# Reviewing a minibinder against L-threonylcarbamoyladenylate synthase

The binder covers a broad surface of L-threonylcarbamoyladenylate synthase from Mycoplasmatota: a hydrophobic patch, a loop rich in lysine and arginine, a neighboring polar site, and the C-terminal strands. Its 92 residues include three helices, with a long loop between the first two. Structures and binding effects here are computational predictions, and none comes from experiment.

Target sequence: MNEYDKLFITTTDTIVGIGGIVSNEVLDALYSIKNRPREKKIIILVSSIDQARTFKEWNERADELAKKVWPGAVTIIINNQGFRMPNQKGLLKLIDSIGPVYMTSANISGQKTISIDQANEVFPNIKNIYNFGKPSGKPSDIYNLDTNEIIKRN

Starting binder: QLGRNTESEFESFVRRMREEREKYGAPLESPQAENKDPNAIEDANGLDVAELLLEQRRRAASGEGAEEVERHRRELLRLVTGLTEEELRRRQ

Here is the predicted structure of the unmutated complex.
């Protein structure tokens, strides 16, 4: 089992992403495979609000917001951590089965995002590739509860 | 379809990850907690939140989009509290 065996590439409701279960090993692998600066934190996808509630960063403000906007293309930032419940049934079932996951765009840092069909070529060391349907291509809105700012994506 | 993977390979991956979760449990705290900058985040779309906020703030400072930023701030307050605009006015 190599360091990338816990990673998977998947369609989401927004773009093709790469991720794995929330752990130090997965986080290290994601920064390595993407050649990504460690200062840039990675968001966590959850299968339900109950799953988000298991994190110490999560609080009542985030909970009230999530009840109104999730599942969907809305990232909630609270206590320095981003969370999202994707609107993609297959991905939700996967996350429900394995637990919350780190997720980021499936691209080498500084390069274009890919289609799911390109995943094996761009990331030949990732065996786990899942297609749950075509992403919208539209990025999520960002609701930052630490700064009380919203970035709407058109 | 499961992209390149077969259903058997998918089921095997899911089983291994569930076993790992059950054996070690989920952490109660994000491993990234040491970084206190709330904007040092890339969302799942690969977009740099800090850069997006800087651009939004720059536009608002020049007067462009300032009304929209204030409208969004009020929207956020309403969503977080669960109160309508009417109920928020009564609490002022």
């Amino acid at each position: 089992m190599n360091e990338y065996d816990k990673l998977f590439i998947t369609t989401t409701d927004t773009i093709v992403g790469i991720g794995g279960i929330v752990s130090n090993e997965v986080l290290d692998a994601l920064y390595s495979i993407k050649n990504r600066p460690r200062e840039k934190k990675i968001i966590i996808l959850v299968s339900s609000i109950d799953q988000a509630r298991t994190f110490k960063e999560w609080n009542e403000r985030a909970d009230e917001l999530a009840k109104k906007v999730w599942p969907g293309a809305v990232t909630i930032i609270i206590n320095n951590q981003g969370f999202r419940m994707p609107n993609q049934k297959g991905l939700l079932k996967l996350i429900d089965s394995i637990g919350p996951v780190y997720m980021t765009s499936a691209n080498i840092s500084g390069q274009k995002t890919i289609s799911i069909d390109q995943a094996n070529e761009v990331f030949p060391n990732i065996k786990n590739i899942y297609n749950f349907g075509k992403p919208s291509g539209k990025p999520s809105d960002i609701y930052n509860l630490d700064t009380n700012e919203i970035i709407k994506r058109n | 379809q499961l992209g390149r993977n077969t259903e058997s390979e998918f089921e095997s991956f899911v089983r291994r990850m569930r076993e790992e979760r059950e054996k070690y449990g989920a952490p109660l705290e994000s491993p990234q907690a040491e970084n206190k900058d709330p904007n040092a985040i890339e969302d799942a779309n690969g977009l740099d939140v800090a850069e997006l906020l800087l651009e939004q703030r720059r536009r608002a400072a020049s007067g462009e989009g300032a009304e929209e930023v204030e409208r969004h701030r009020r929207e956020l307050l309403r969503l977080v509290t669960g109160l309508t605009e009417e109920e928020l006015r009564r609490r002022q």

Each round changes the incumbent, the best design so far. Residues belong to the binder unless marked as the target's.

## Round 1: Ala40Asn, Leu47Glu, His72Asn

In the long loop, Ala40 pairs backbones with target Lys41 and Leu47 rests on target Pro139. His72, in helix 3, contacts target Ile150 and Lys152. Predicted binding is improved, and all three changes are kept. Asn40 adds contact with target Lys40, Glu47 forms a salt bridge with target Arg153, and Asn72 retains target Ile150. A better match to basic neighbors may explain the gain.

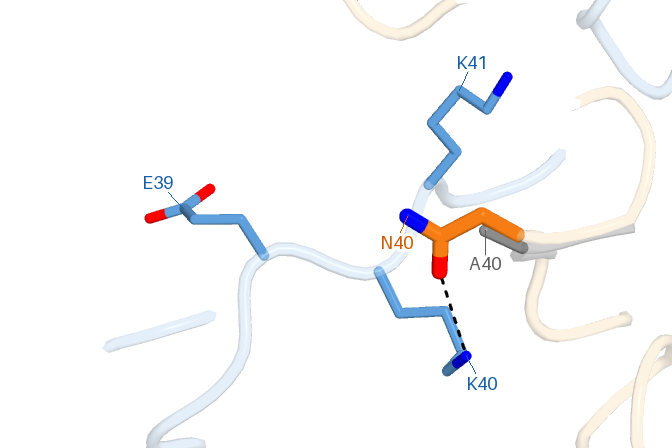
Ala40Asn beside target Glu39, Lys40 and Lys41, with the old side chain gray, the new one orange and target residues blue. The close-ups each come from a single predicted structure, whose polar contacts are dashed; the discussion ignores those that don't recur across predictions.

## Round 2: Glu29Gly, Ala44Lys, Leu53Lys

Loop residue Glu29 pairs with target Lys56, while Ala44 touches target Ile43 and bonds to target Ser105 through the backbone. Leu53, in helix 2, covers target Glu149 and Ile151. Predicted affinity falls sharply, so the incumbent stays. Gly29 and Lys53 hardly reach the target, and Lys44 trades its contacts for target Pro139. Any of these losses could matter.

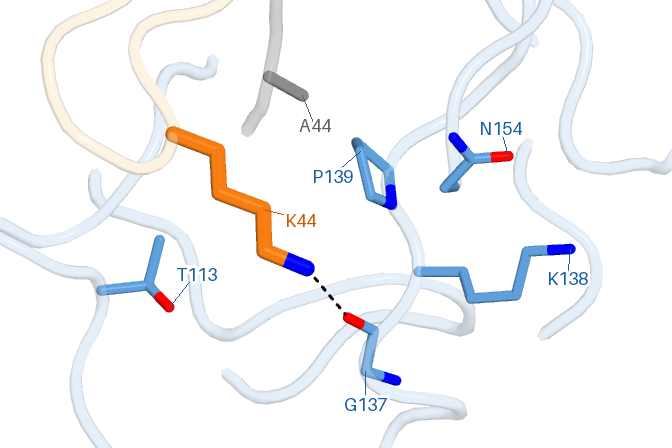
Ala44Lys near target Lys138 and Pro139, with the old binder overlaid on the new pose.

## Round 3: Arg18Ile, Asn45Gly

Arg18, in helix 1, hydrogen-bonds to the backbone of target Ser97, and loop residue Asn45 lies against target Ile15 and Pro139. The calculation disfavors the pair, which is dropped. Ile18 contacts target Ser97 and Ile98, but Gly45 makes little contact. Removing that side chain probably costs packing and loosens the loop.

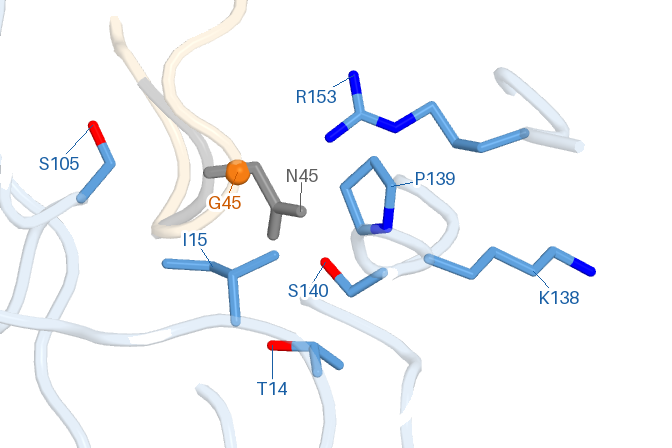
Asn45Gly among target Thr14, Ile15, Pro139 and Ser140.

## Round 4: Val14Leu, Val49Ile

Val14, in helix 1, only grazes the target around Ile98, and Val49, in helix 2, touches target Ile77. Predicted binding is essentially unchanged, and both valines stay. Leu14 reaches target Ser97 and Ile98, while Ile49 adds target Ile142. Contacts lost elsewhere along helix 1 may offset the extra packing.

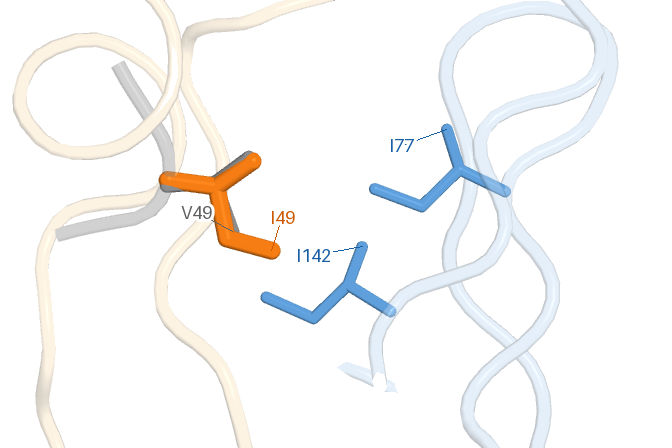
Val49Ile beside target Ile77 and Ile142.

## Round 5: Ser30Asn, Asn45Asp

In the long loop, Ser30 hydrogen-bonds to target Glu57 and Gln81, and Asn45 contacts target Ile15 and Pro139. This design is expected to be a much stronger binder and becomes the incumbent. Asn30 bonds to target Glu57, Gln81 and Tyr102 and touches target Phe55. Asp45 preserves the packing and gains hydrogen bonds to target Thr14 and the backbone of target Ser140. Either polar network, or both, could be responsible.

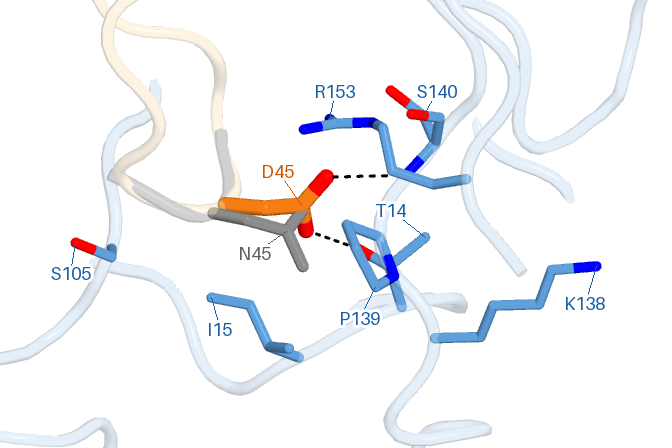
Asn45Asp among target Thr14, Ile15, Pro139 and Ser140.

## Round 6: Arg4Met, Asn40Glu, Ala44Asn

Arg4, near the N-terminus, hydrogen-bonds to target Asn120. Asn40 bonds to target Glu39, Lys40 and Lys41, and Ala44 sits against target Ile43 and Met103. Predicted binding is reduced, and the changes are discarded. Glu40 pairs with target Lys40 and Asn44 bonds to target Thr14 and Arg84. However, hydrogen bonds to target Asn120 and Glu39 disappear, as does Asn39's bond to target Asn144, perhaps outweighing the gains.

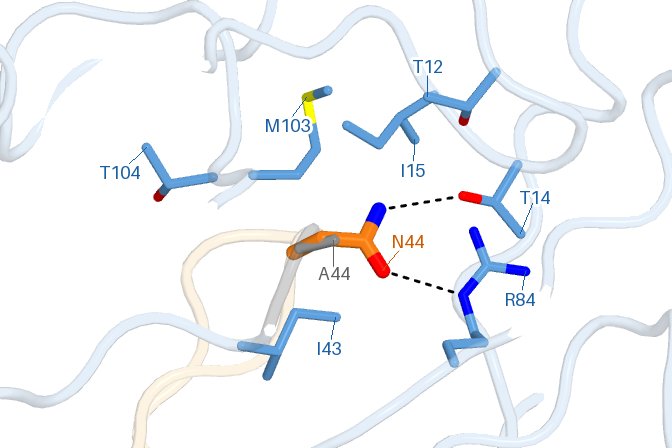
Ala44Asn among target Thr14, Ile43, Arg84 and Met103.

## Round 7: Ala44Asp, Glu75Arg

Ala44 contacts target Ile43, Met103 and Ser105, whereas Glu75, in helix 3, has no lasting partner. The calculation shows no clear preference, so the incumbent holds. Asp44 switches to target Thr14, Arg84, Pro139 and Ser140, and Arg75 hydrogen-bonds to target Tyr143. The new salt bridge to target Arg84 may merely compensate for alanine's lost contacts.

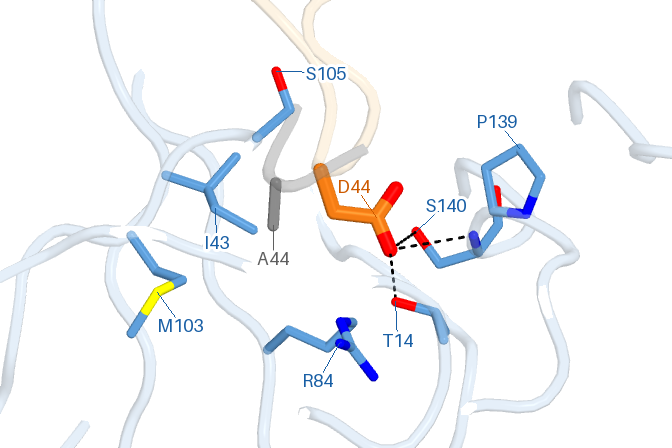
Ala44Asp among target Thr14, Arg84, Ser105 and Ser140.

## Round 8: Glu75Arg, Val80Pro

In helix 3, Glu75 lacks a stable contact and Val80 leans on target Arg61. Predicted affinity stays about level, and neither change is kept. Arg75 only brushes the target, Pro80 meets target Glu64, and Leu79 loses target Lys68. Proline often disrupts helices, so this part of the interface seems tolerant.

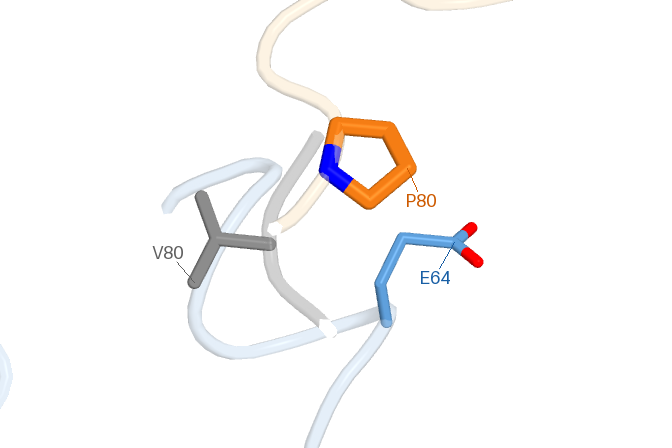
Val80Pro beside target Glu64, with the old binder overlaid on the new pose.

## Round 9: Leu28Phe, Asn40Glu, Ile41Pro

Along the loop, Leu28 touches target Phe55 and Pro100, Asn40 bonds to target Glu39 through Lys41, and Ile41 contacts target Ile77 and Asn80. By the model, the variant is less likely to bind, and it is set aside. Phe28 adds target Gly99, and the backbone bond to target Lys41 passes from residue 40 to Pro41. This shift and the loss of isoleucine's packing are plausible causes.

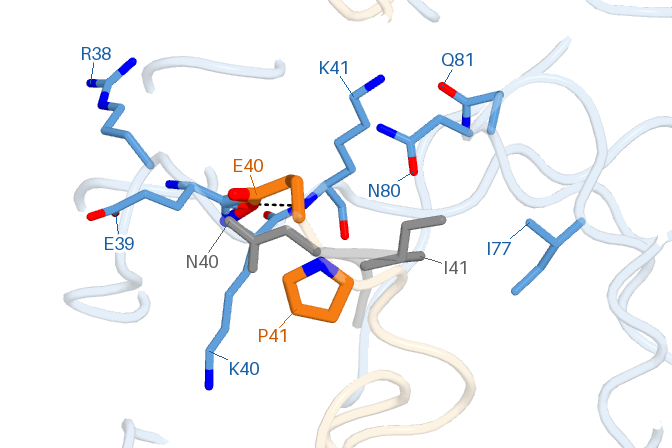
Ile41Pro and Asn40Glu near target Lys40, Lys41, Ile77 and Asn80.

## Round 10: Arg4Phe, Gly46Arg

Arg4 bonds to target Asn120, and loop residue Gly46 lightly touches target Ser105. Predicted affinity falls, leaving the incumbent in place. Phe4 contacts target Ile129 and Arg46 reaches target Pro139, but Asp37 and Asn39 lose their hydrogen bonds to the target. Replacing glycine may distort the loop.

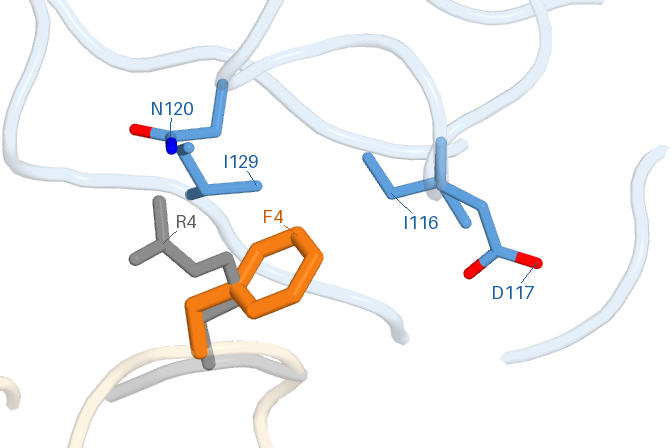
Arg4Phe near target Asn120 and Ile129.

## Round 11: Ala33Ser, Asn35Phe, Val80Thr

In the loop, Ala33 skims target Glu57 and Asn35 bonds to target Glu39 and Lys41. Val80 touches target Arg61. Predicted binding is about the same, and the incumbent remains. Ser33 bonds to target Glu57, Phe35 lies against target Arg38 and Glu39, and Thr80 makes little contact. Losses at the binder's N-terminus may cancel the gains.

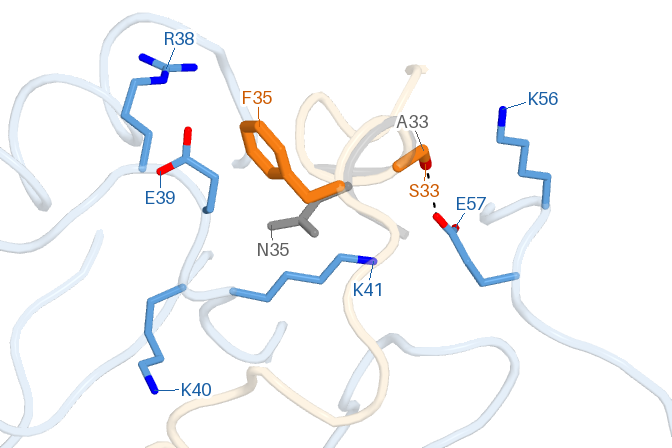
Asn35Phe and Ala33Ser near target Arg38, Glu39, Lys41 and Glu57.

## Round 12: Ile41Glu, Asn72Asp

Ile41 rests on target Ile77 and Asn80, and Asn72 on target Ile150. The result is expected to be a weaker binder and is dropped. Glu41 and Asp72 form salt bridges with target Lys40 and Lys152, respectively. These apparently cannot replace the hydrophobic contact at position 41 and the hydrogen bonds that Asn39 loses.

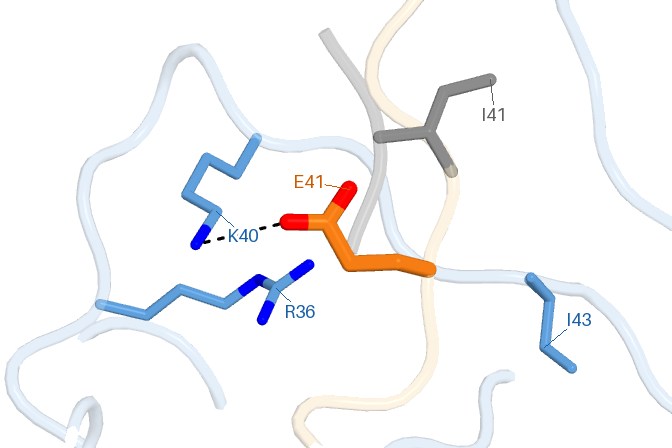
Ile41Glu near target Arg36, Lys40 and Ile43, with the old binder overlaid on the new pose.

## Round 13: Leu52Phe, Val80Ala

Leu52, in helix 2, contacts target Ile151, and Val80 contacts target Arg61. The calculation strongly disfavors this pair, so the incumbent stands. Both new residues keep those partners, leaving the size of the drop unexplained locally. Asn39 and Asn40 lose hydrogen bonds, suggesting a disturbance that spreads to the loop.

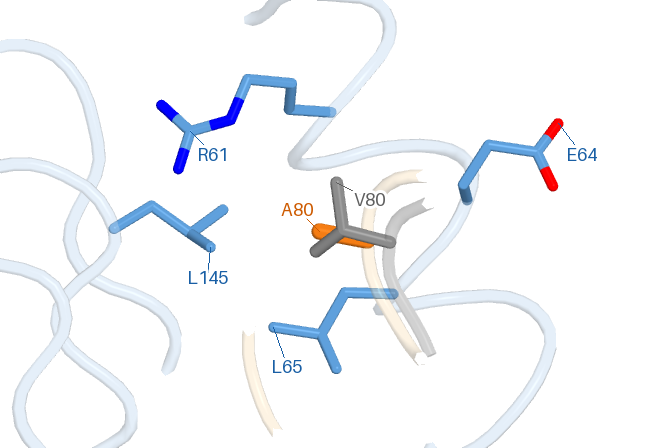
Val80Ala among target Arg61, Glu64, Leu65 and Leu145.

## Round 14: Asp43Thr, Glu75Arg

Loop residue Asp43 forms a salt bridge with target Arg153, while Glu75 has no consistent partner. Predicted affinity rises, and both changes carry forward. Thr43 contacts target Ile142, Arg75 bonds to target Tyr143, and Asp45 gains a salt bridge with target Arg84. Since both earlier designs with Glu75Arg make little difference, Thr43 is the likelier contributor, perhaps by easing charge crowding in an acidic loop.

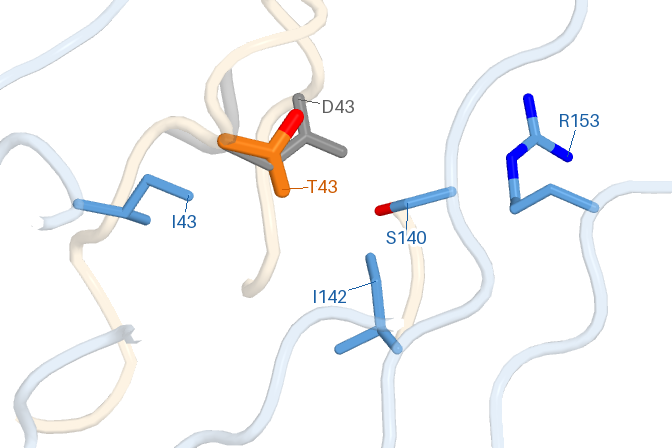
Asp43Thr among target Ile43, Ser140, Ile142 and Arg153.

## Round 15: Arg4Lys, Asn5Asp

Arg4 now only grazes target Ile129. Asn5 bonds to the backbones of target Lys127 and Ile129 and touches target Tyr130. The model finds binding about equally likely, and the incumbent is retained. Neither new residue holds a contact, which suggests that the N-terminal segment contributes little.

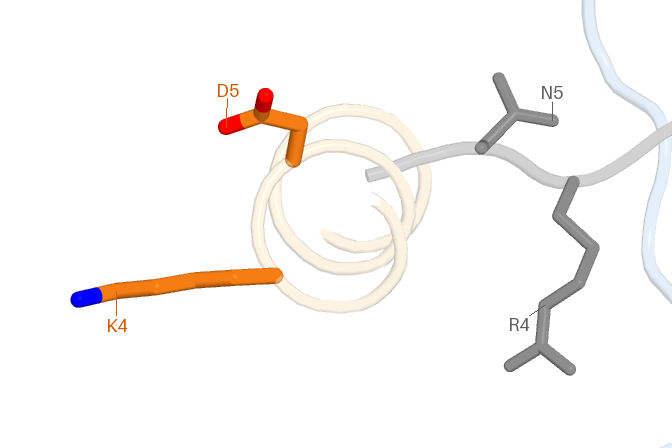
Asn5Asp and Arg4Lys, with the old binder overlaid on the new pose and no target residue near enough to draw.

## Round 16: Met17Asn, Asp45Lys

Met17, in helix 1, contacts target Lys6, Ile21 and Ile98. Asp45 engages target Thr14, Ile15, Arg84, Pro139 and Ser140. Predicted binding is reduced, and neither change is adopted. Asn17 loses target Lys6, and Lys45 keeps only target Pro139. A positive charge near target Arg84 and a polar group on the hydrophobic patch could both be costly.

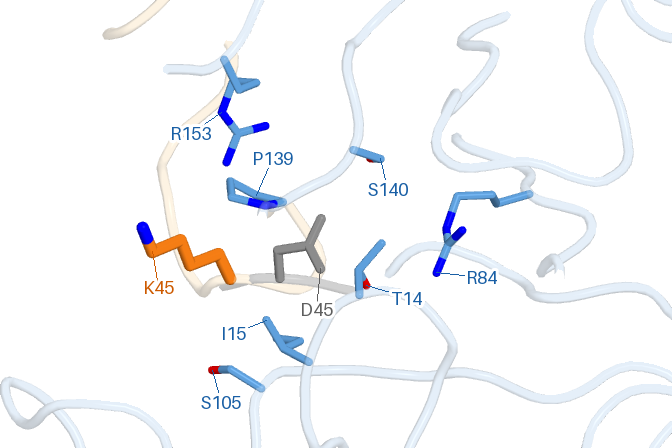
Asp45Lys among target Thr14, Arg84, Pro139 and Ser140.

## The final design and what the target wants

The best design comes from round 14 and is expected to bind far more strongly than the start. It carries Ser30Asn, Ala40Asn, Asp43Thr, Asn45Asp, Leu47Glu, His72Asn and Glu75Arg.

Final binder: QLGRNTESEFESFVRRMREEREKYGAPLENPQAENKDPNNIETADGEDVAELLLEQRRRAASGEGAEEVERNRRRLLRLVTGLTEEELRRRQ

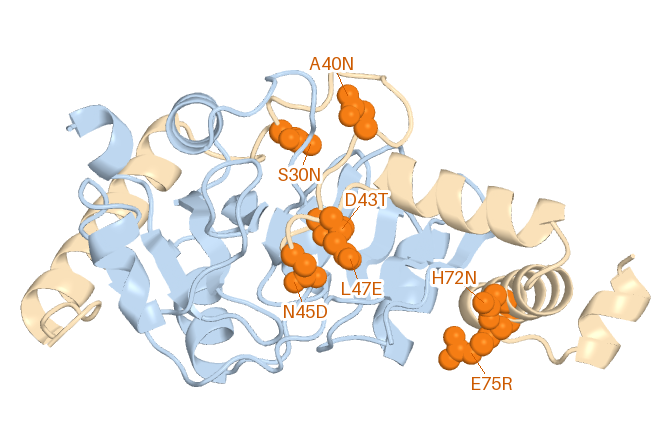
The final complex, with the target pale blue, the binder pale orange and side chains that differ from the start as orange spheres.

No change is tested alone, so preferences at individual positions are inferences. The predictions favor a closely fitted polar loop: Asn30 bonding to target Glu57, Gln81 and Tyr102, Asn40 along the target's basic loop, neutral Thr43 against target Ile142, and acidic residues at 45 and 47 facing target Arg84 and Arg153. They also favor keeping hydrophobic Ile41 and flexible Gly46. Position 44 accepts alanine or aspartate.

The helices supply hydrophobic packing through Phe10, Phe13, Met17, Leu52, Leu53 and Leu76, and added bulk at 14, 49 or 52 brings no predicted benefit. Designs with glycine or lysine at 45, lysine or asparagine at 44, glutamate at 40, or proline or glutamate at 41 are disfavored. So is every design that loses the bond from Asn39 to target Asn144, even when it gains a salt bridge. The predictions favor new contacts that leave the loop's existing hydrogen bonds largely intact.